# Substitutions in a minibinder against an HTH arsR-type protein

The target is an HTH arsR-type domain-containing protein from the Parcubacteria group.

Target sequence: MKCLIVSSRFMNSFIDLCRALGNERRVRMYISIHERGQLAVCDLADEIGISEPAASFHLKKLLRVGLIKQRRDGKFTLSSSGVKNI

Starting binder sequence: LDELVKELYKLVKADNKKDDKDEPKKKDKGNESPIKLVVKIFKYFLRALENGGDPEEALDDVGKELQKDDDNDKDTKKAVKLAVNQAKKLLKQ

In silico complex, binder last:
């Protein structure tokens, strides 16, 4: 890439981020978590109309790229930037 | 530049076919919209870098361009904003 100062680590992570959001079910789950603040896998599965194992699969994809995080109680929330709410 | 965008498009299409394979089918009309979104994000980012922008400015430019697009619905705009914020976080690592 011409005159770019972008690490290969960043570019790979950015590509993975795009891949995670390139699926309708994952986008809908992500938006639902944003709207409600936190949701369990069963709530997301019911809302999307898929099995809990399938919902868990998609949520793991979102977790891996840092778009969501999982609480100690197992529910999923949006990843904070670390400073937005404090 | 265009080759990287084509590679992303292929990867995302393959992911969708694989990721949704064993679940009850939904209408596929919406599936193209998320693919188009991420391709636009990636394409605009690369174009901004090519035009001499630093990576953080490039991400800001992507966010601004996609927020101005009146064809993007509210959910699309949320997804873009959050994706840009996450990408900025990755830059700081």
């Amino acid at each position: 890439m011409k005159c770019l100062i972008v690490s290969s680590r960043f570019m790979n992570s950015f590509i993975d981020l795009c891949r995670a959001l390139g699926n309708e079910r994952r986008v809908r789950m992500y938006i639902s978590i944003h709207e409600r603040g936190q949701l369990a896998v069963c709530d997301l599965a019911d809302e999307i109309g898929i099995s809990e194992p399938a919902a868990s699969f998609h949520l793991k994809k979102l977790l891996r790229v840092g778009l969501i995080k999982q609480r100690r109680d197992g529910k999923f929330t949006l990843s904070s930037s670390g400073v937005k709410n404090i | 530049l265009d080759e990287l965008v084509k590679e992303l498009y292929k990867l995302v299409k393959a992911d969708n076919k694989k990721d949704d394979k064993d679940e009850p089918k939904k209408k596929d009309k919406g599936n193209e919209s998320p693919i188009k979104l991420v391709v636009k994000i990636f394409k605009y980012f690369l174009r901004a870098l090519e035009n001499g922008g630093d990576p953080e400015e490039a991400l800001d430019d992507v966010g601004k361009e996609l927020q101005k697009d009146d064809d993007n619905d509210k959910d699309t705009k949320k997804a873009v904003k959050l994706a840009v914020n996450q990408a900025k976080k990755l830059l700081k690592q």

All structures and binding outcomes here are computed predictions, not measurements.

## Step 1: L8R/L11P/V12R/E50D

In binder helix 1, L8 rests on target C18, L11 on target R19, and V12 on target R19 and G22. Binder E50, in helix 2, grazes target K2.

I'd call this set a predicted loser for binding. No reliable pose emerges. Arginines near target R19 may be repelled, and proline may disrupt the helix, but neither effect is isolated.

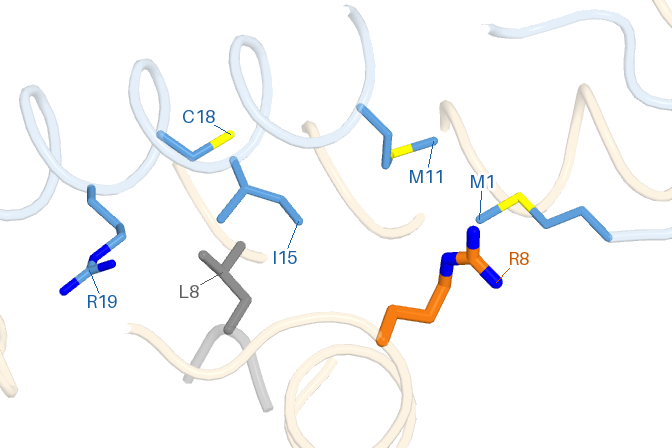
L8R on the parent's pose near target I15, C18 and R19, with the old side chain gray, the new one orange and target residues blue. These views use one predicted model apiece and draw its polar contacts as dashes; the text goes by what most predictions agree on, which may be fewer bonds.

## Step 2: K27A

Binder K27 lies in a loop, with no lasting target contact.

The variant's modelled binding is about as strong as the parent sequence's. Alanine makes no steady contact either, and binder K78 leaves target H34 at no apparent cost.

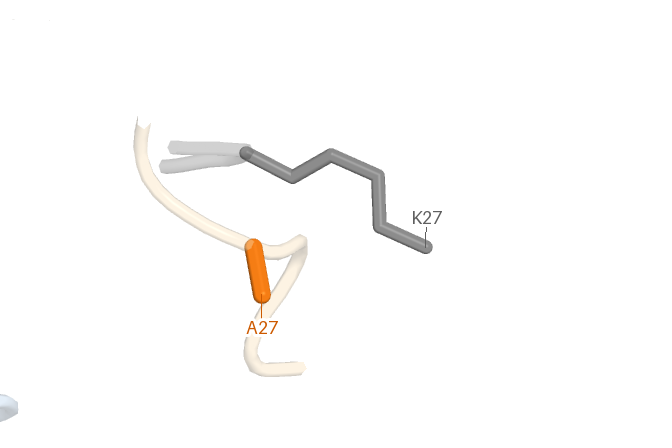
K27A, with no target residue close enough to draw.

## Step 3: L11F/D19E/L90N/L91P

Binder L11 touches target R19, while binder D19 forms a salt bridge with target R26 and lies against F57. In binder helix 4, L90 meets target F10 and S13, and L91 meets F10.

Predicted affinity falls sharply, and the pose becomes uncertain. Removing both leucines from target F10 is one plausible cause among several.

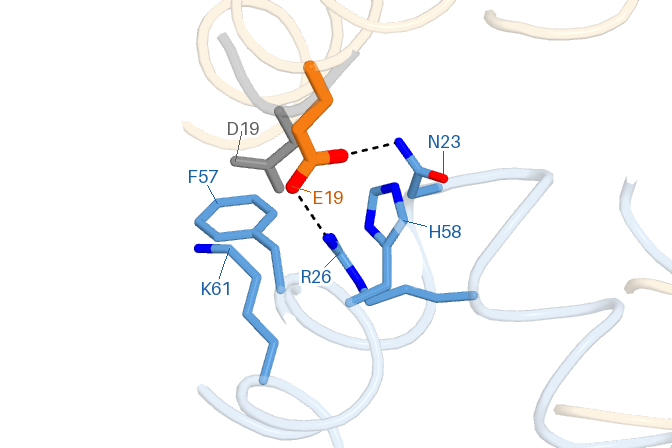
D19E near target R26, F57 and K61.

## Step 4: E23K

Binder loop residue E23 touches target I50 and A54 and hydrogen-bonds to S51.

I'd call E23K neutral for predicted binding. The lysine gives up those contacts and sits near the like charge of target R25. Binder D22 gains a salt bridge to that arginine, perhaps compensating.

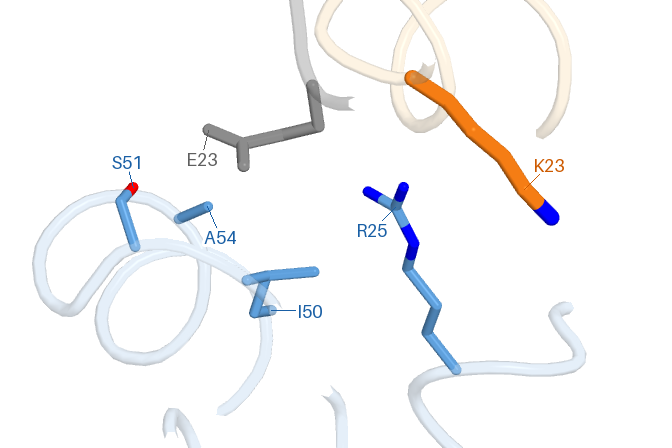
E23K near target R25, I50, S51 and A54.

## Step 5: D20E/E23Q/L59A/L91F

Binder D20, in helix 1, hydrogen-bonds to target N23 and pairs with R25, while binder E23 meets target I50, S51 and A54. Binder L59, in helix 3, touches target F14, and binder L91 touches target F10.

This variant is expected to bind more weakly than the parent sequence. The pose shifts: binder F91 meets target F14, and the other new residues hold no steady contact. Losing the aspartate's polar contacts may contribute.

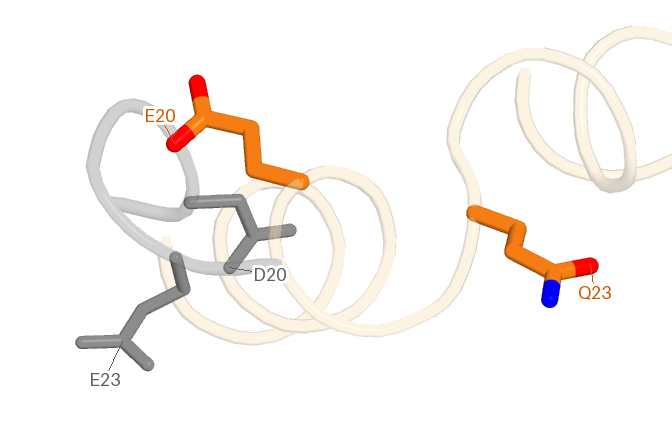
E23Q and D20E, with the old binder laid onto the new pose and no target residue close enough to draw.

## Step 6: P24A

Binder P24, in the loop, hydrogen-bonds through its backbone to target R25.

Predicted affinity stays about the same. That bond disappears, as do binder E23's contacts with target S51 and A54. New hydrogen bonds from binder Q86 and K89 to the target backbone may offset the losses.

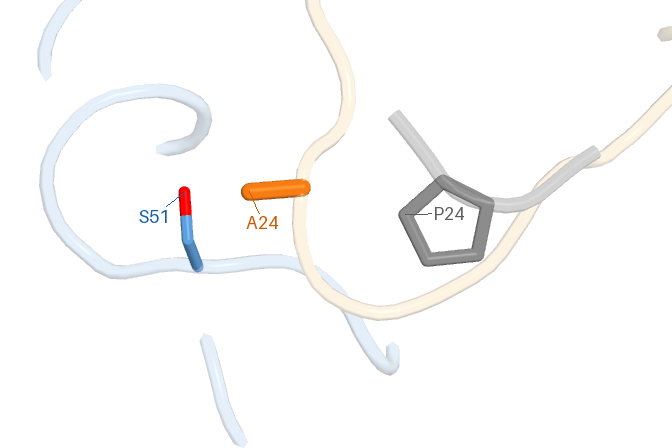
P24A near target S51, with the old binder laid onto the new pose.

## Step 7: N31H

Binder N31, in helix 2, only brushes target E24.

I'd call N31H neutral in the predictions. Histidine finds no steady partner, and new contacts from binder Q86 and K89 to target G66 and S80, respectively, bring no clear benefit.

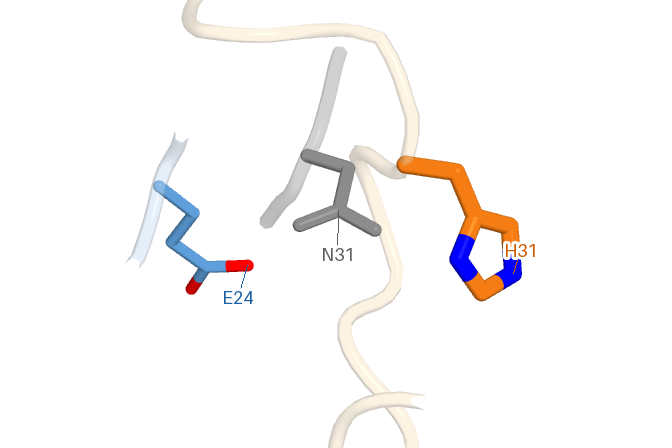
N31H beside target E24.

## Step 8: L11M

Binder L11 leans on target R19.

With L11M, computed binding roughly matches that of the parent sequence. Methionine keeps the contact, probably because it too is a flexible, nonpolar partner for arginine's carbon chain.

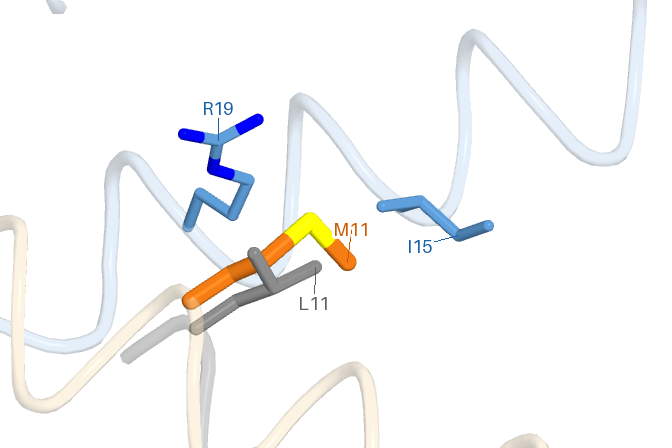
L11M near target I15 and R19.

## Step 9: D15N

Binder D15, in helix 1, forms a salt bridge with target R19.

Predicted affinity drops steeply, and no dependable pose remains. Asparagine is nearly the same shape as aspartate but uncharged, so the negative charge appears crucial.

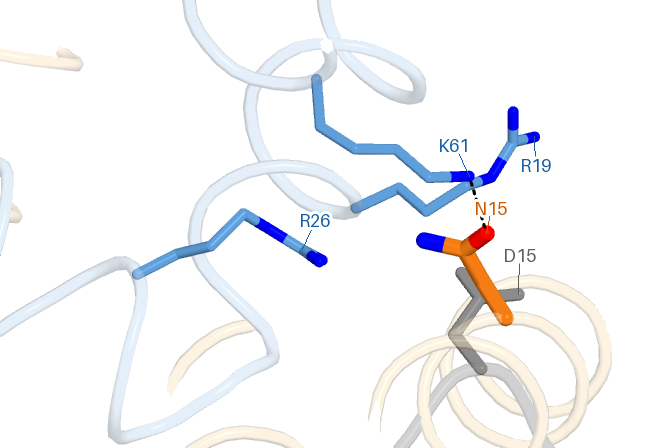
D15N near target R19, R26 and K61.

## Step 10: D15Q/D19F/E23V/Q93D

Binder D15 and D19 pair with target R19 and R26, respectively, and D19 also touches target F57. Binder E23 meets target I50, S51 and A54, while the binder's terminal Q93 has no steady partner.

I'd call this set a heavy loser for predicted binding. The pose is unresolved. Removing acids from a basic surface is the likely problem, and step 9 suggests that neutralizing D15 could suffice.

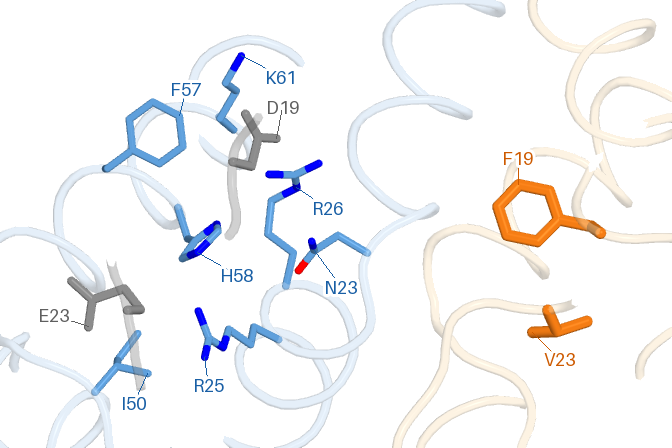
D19F and E23V on the parent's pose, near target R25, R26, I50 and F57.

## Step 11: P34Y

Binder P34, in helix 2, sits against target G22, N23 and E24.

The P34Y variant is predicted to bind far more strongly and becomes the parent sequence. Tyrosine keeps the contacts with target G22 and E24 and trades N23 for V27, while binder N31 gains a hydrogen bond to the backbone of target E24. The ring probably covers nonpolar surface beyond proline's reach, and removing proline may also steady the helix.

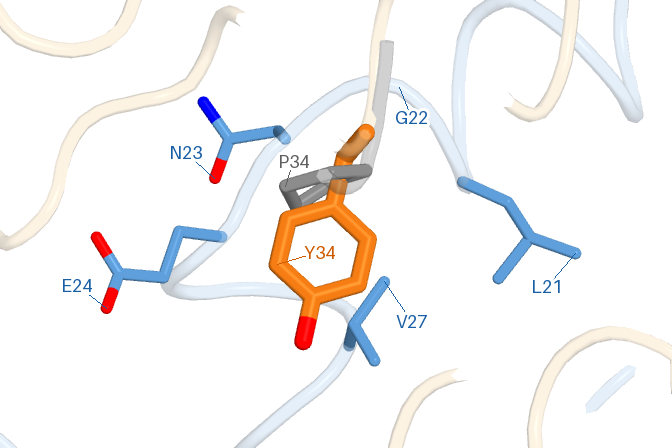
P34Y near target G22, N23, E24 and V27.

## Step 12: L8I/N16D/K26I/L82F

In binder helix 1, L8 touches target C18, and N16 hydrogen-bonds to target N23 and the G22 backbone. Binder loop residue K26 skims target R28 and I48, and binder L82, in helix 4, rests on target Y30.

Predicted affinity goes far down, leaving no trustworthy pose. Aspartate cannot donate asparagine's side-chain hydrogen bonds, which may matter, though the other substitutions could also be responsible.

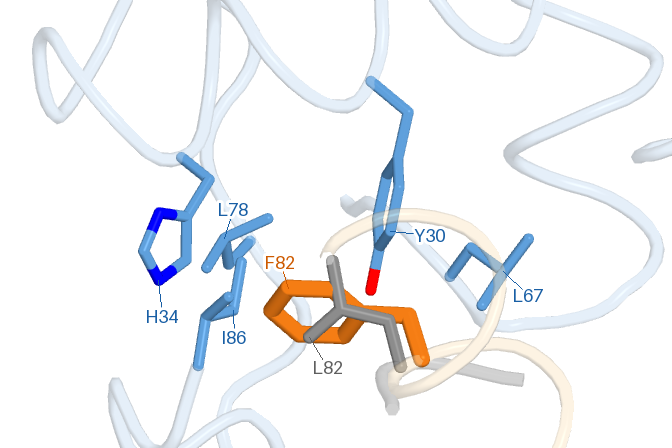
L82F on the parent's pose, near target Y30, H34 and L67.

## Step 13: F42Y/F45L/D75I/V80A

In binder helix 2, F42 contacts target M11, F14 and I15, and F45 contacts target F10 and F14. In binder helix 4, D75 touches target I31 close to the like charge of E35, while V80 has no steady target contact.

I'd call this set a predicted winner, and it joins P34Y in the parent sequence. Binder Y42 and L45 keep their predecessors' partners, I75 lightly touches target V27 and I31, and A80 still has no steady partner. Binder D19 gains a salt bridge to target K61. Relieving repulsion with target E35 may help, but no substitution can be credited alone.

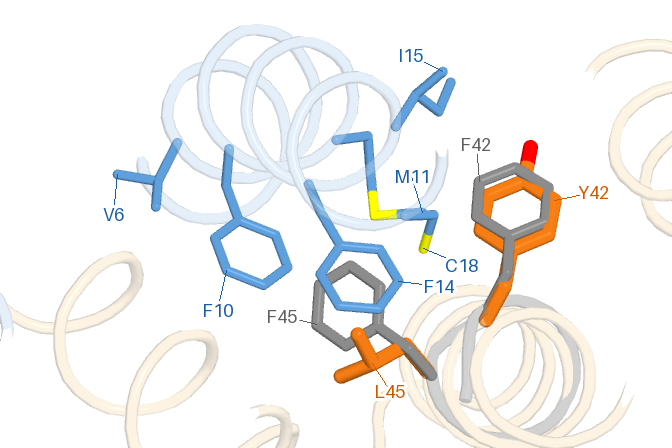
F42Y and F45L near target F10, M11, F14 and I15.

## Step 14: D19L/Y42H/L49I/K89S

Binder D19 pairs with target R26 and K61 and touches F57. Binder Y42 covers target M11, F14 and I15, binder L49 touches target M11, and binder K89 hydrogen-bonds to the backbone of target G82.

Modelled binding is weaker than in the parent sequence. Binder L19 touches target F57 and H58 but cannot form salt bridges. Binder H42 loses target M11, I49 shifts to target V6, and S89 has no steady contact. Lost charge pairing and thinner nonpolar coverage may both contribute.

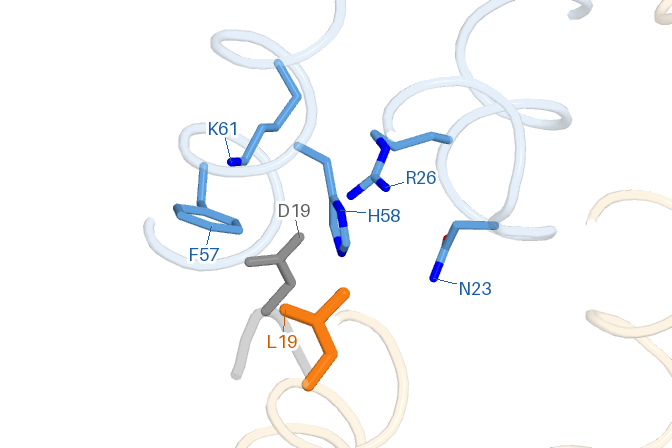
D19L near target R26, F57, H58 and K61.

## Step 15: L8Y/D20S/L82H/A83V

Binder L8 touches target C18, and binder D20 engages target N23 and R25. In binder helix 4, L82 lies on target Y30 and H34, and A83 grazes target L17 and L21.

Predicted affinity declines greatly. Binder Y8 keeps target C18, H82 adds target I31, and V83 reaches target F14. However, binder S20 holds no steady contact, and binder N16 loses target N23. Added packing apparently cannot make up for disrupting this polar network, though the cause is not isolated.

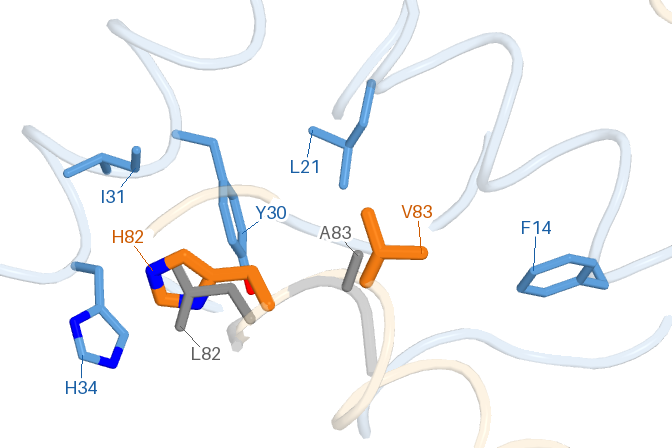
L82H and A83V near target F14, L21, Y30, I31 and H34.

## Step 16: L91D

Binder L91 lies against target F10.

I'd call L91D a major loser for predicted binding. Aspartate still touches target F10, but pressing a charge against a nonpolar ring probably costs favorable interactions with water. A retained contact can still be poor chemistry.

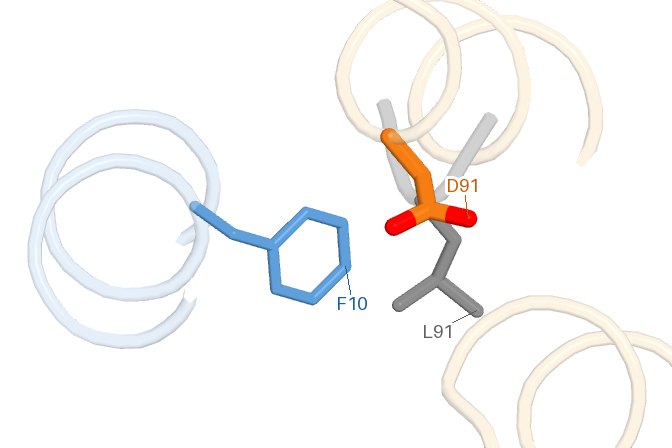
L91D beside target F10.

## Step 17: K21G

Binder K21, in helix 1, has no persistent target contact.

The K21G variant is expected to bind about as well as the parent sequence, which is retained. Glycine also lacks a steady partner. Binder D20, D28 and K29 gain polar contacts with target R25 or E24, without a clear benefit.

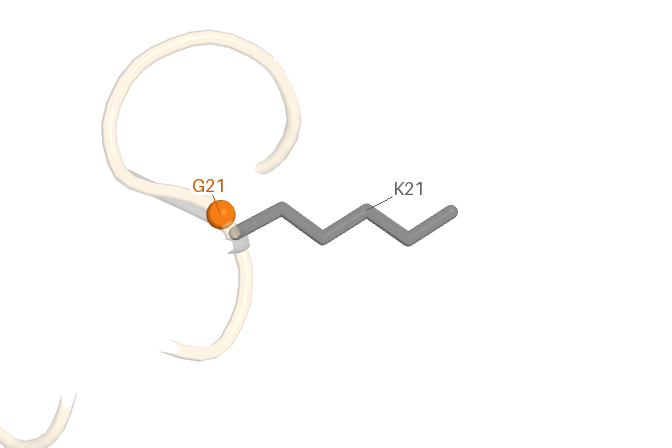
K21G, with no target residue close enough to draw.

## The final design

The best design carries P34Y/F42Y/F45L/D75I/V80A. It is predicted to bind far better than the starting binder, with a confidently modelled interface.

Final binder sequence: LDELVKELYKLVKADNKKDDKDEPKKKDKGNESYIKLVVKIYKYLLRALENGGDPEEALDDVGKELQKDDDNDKITKKAAKLAVNQAKKLLKQ

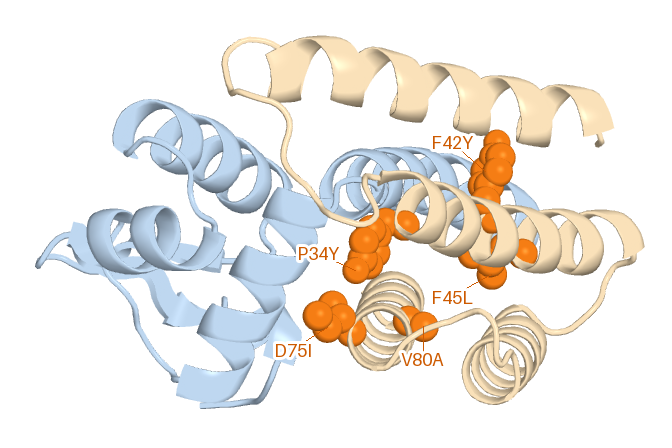
The final complex, with the target pale blue, the binder pale orange and side chains that differ from the start as orange spheres.

## What this target wants from a binder

The predictions favor acids facing the target's basic residues. The clearest case is binder D15 against target R19. Binder D19 against target R26 and K61, and D20 against target R25, also look valuable, as does binder N16 bonding to target G22 and N23, although these were only changed in groups.

They also favor nonpolar coverage. Tyrosine at binder position 34, reaching target V27, gives the largest predicted gain. Binder Y42, L45, L90 and L91 cover the patch around target F10, M11 and F14, while binder L8 and V38 meet target C18, and binder L82 meets target Y30 and H34.

Binder positions 21, 23, 24, 27 and 31 tolerate the single substitutions tried, and position 11 accepts methionine. The predictions argue against neutralizing binder D15 or placing an acid against target F10 and, less firmly, against keeping an acid at binder position 75 beside target E35.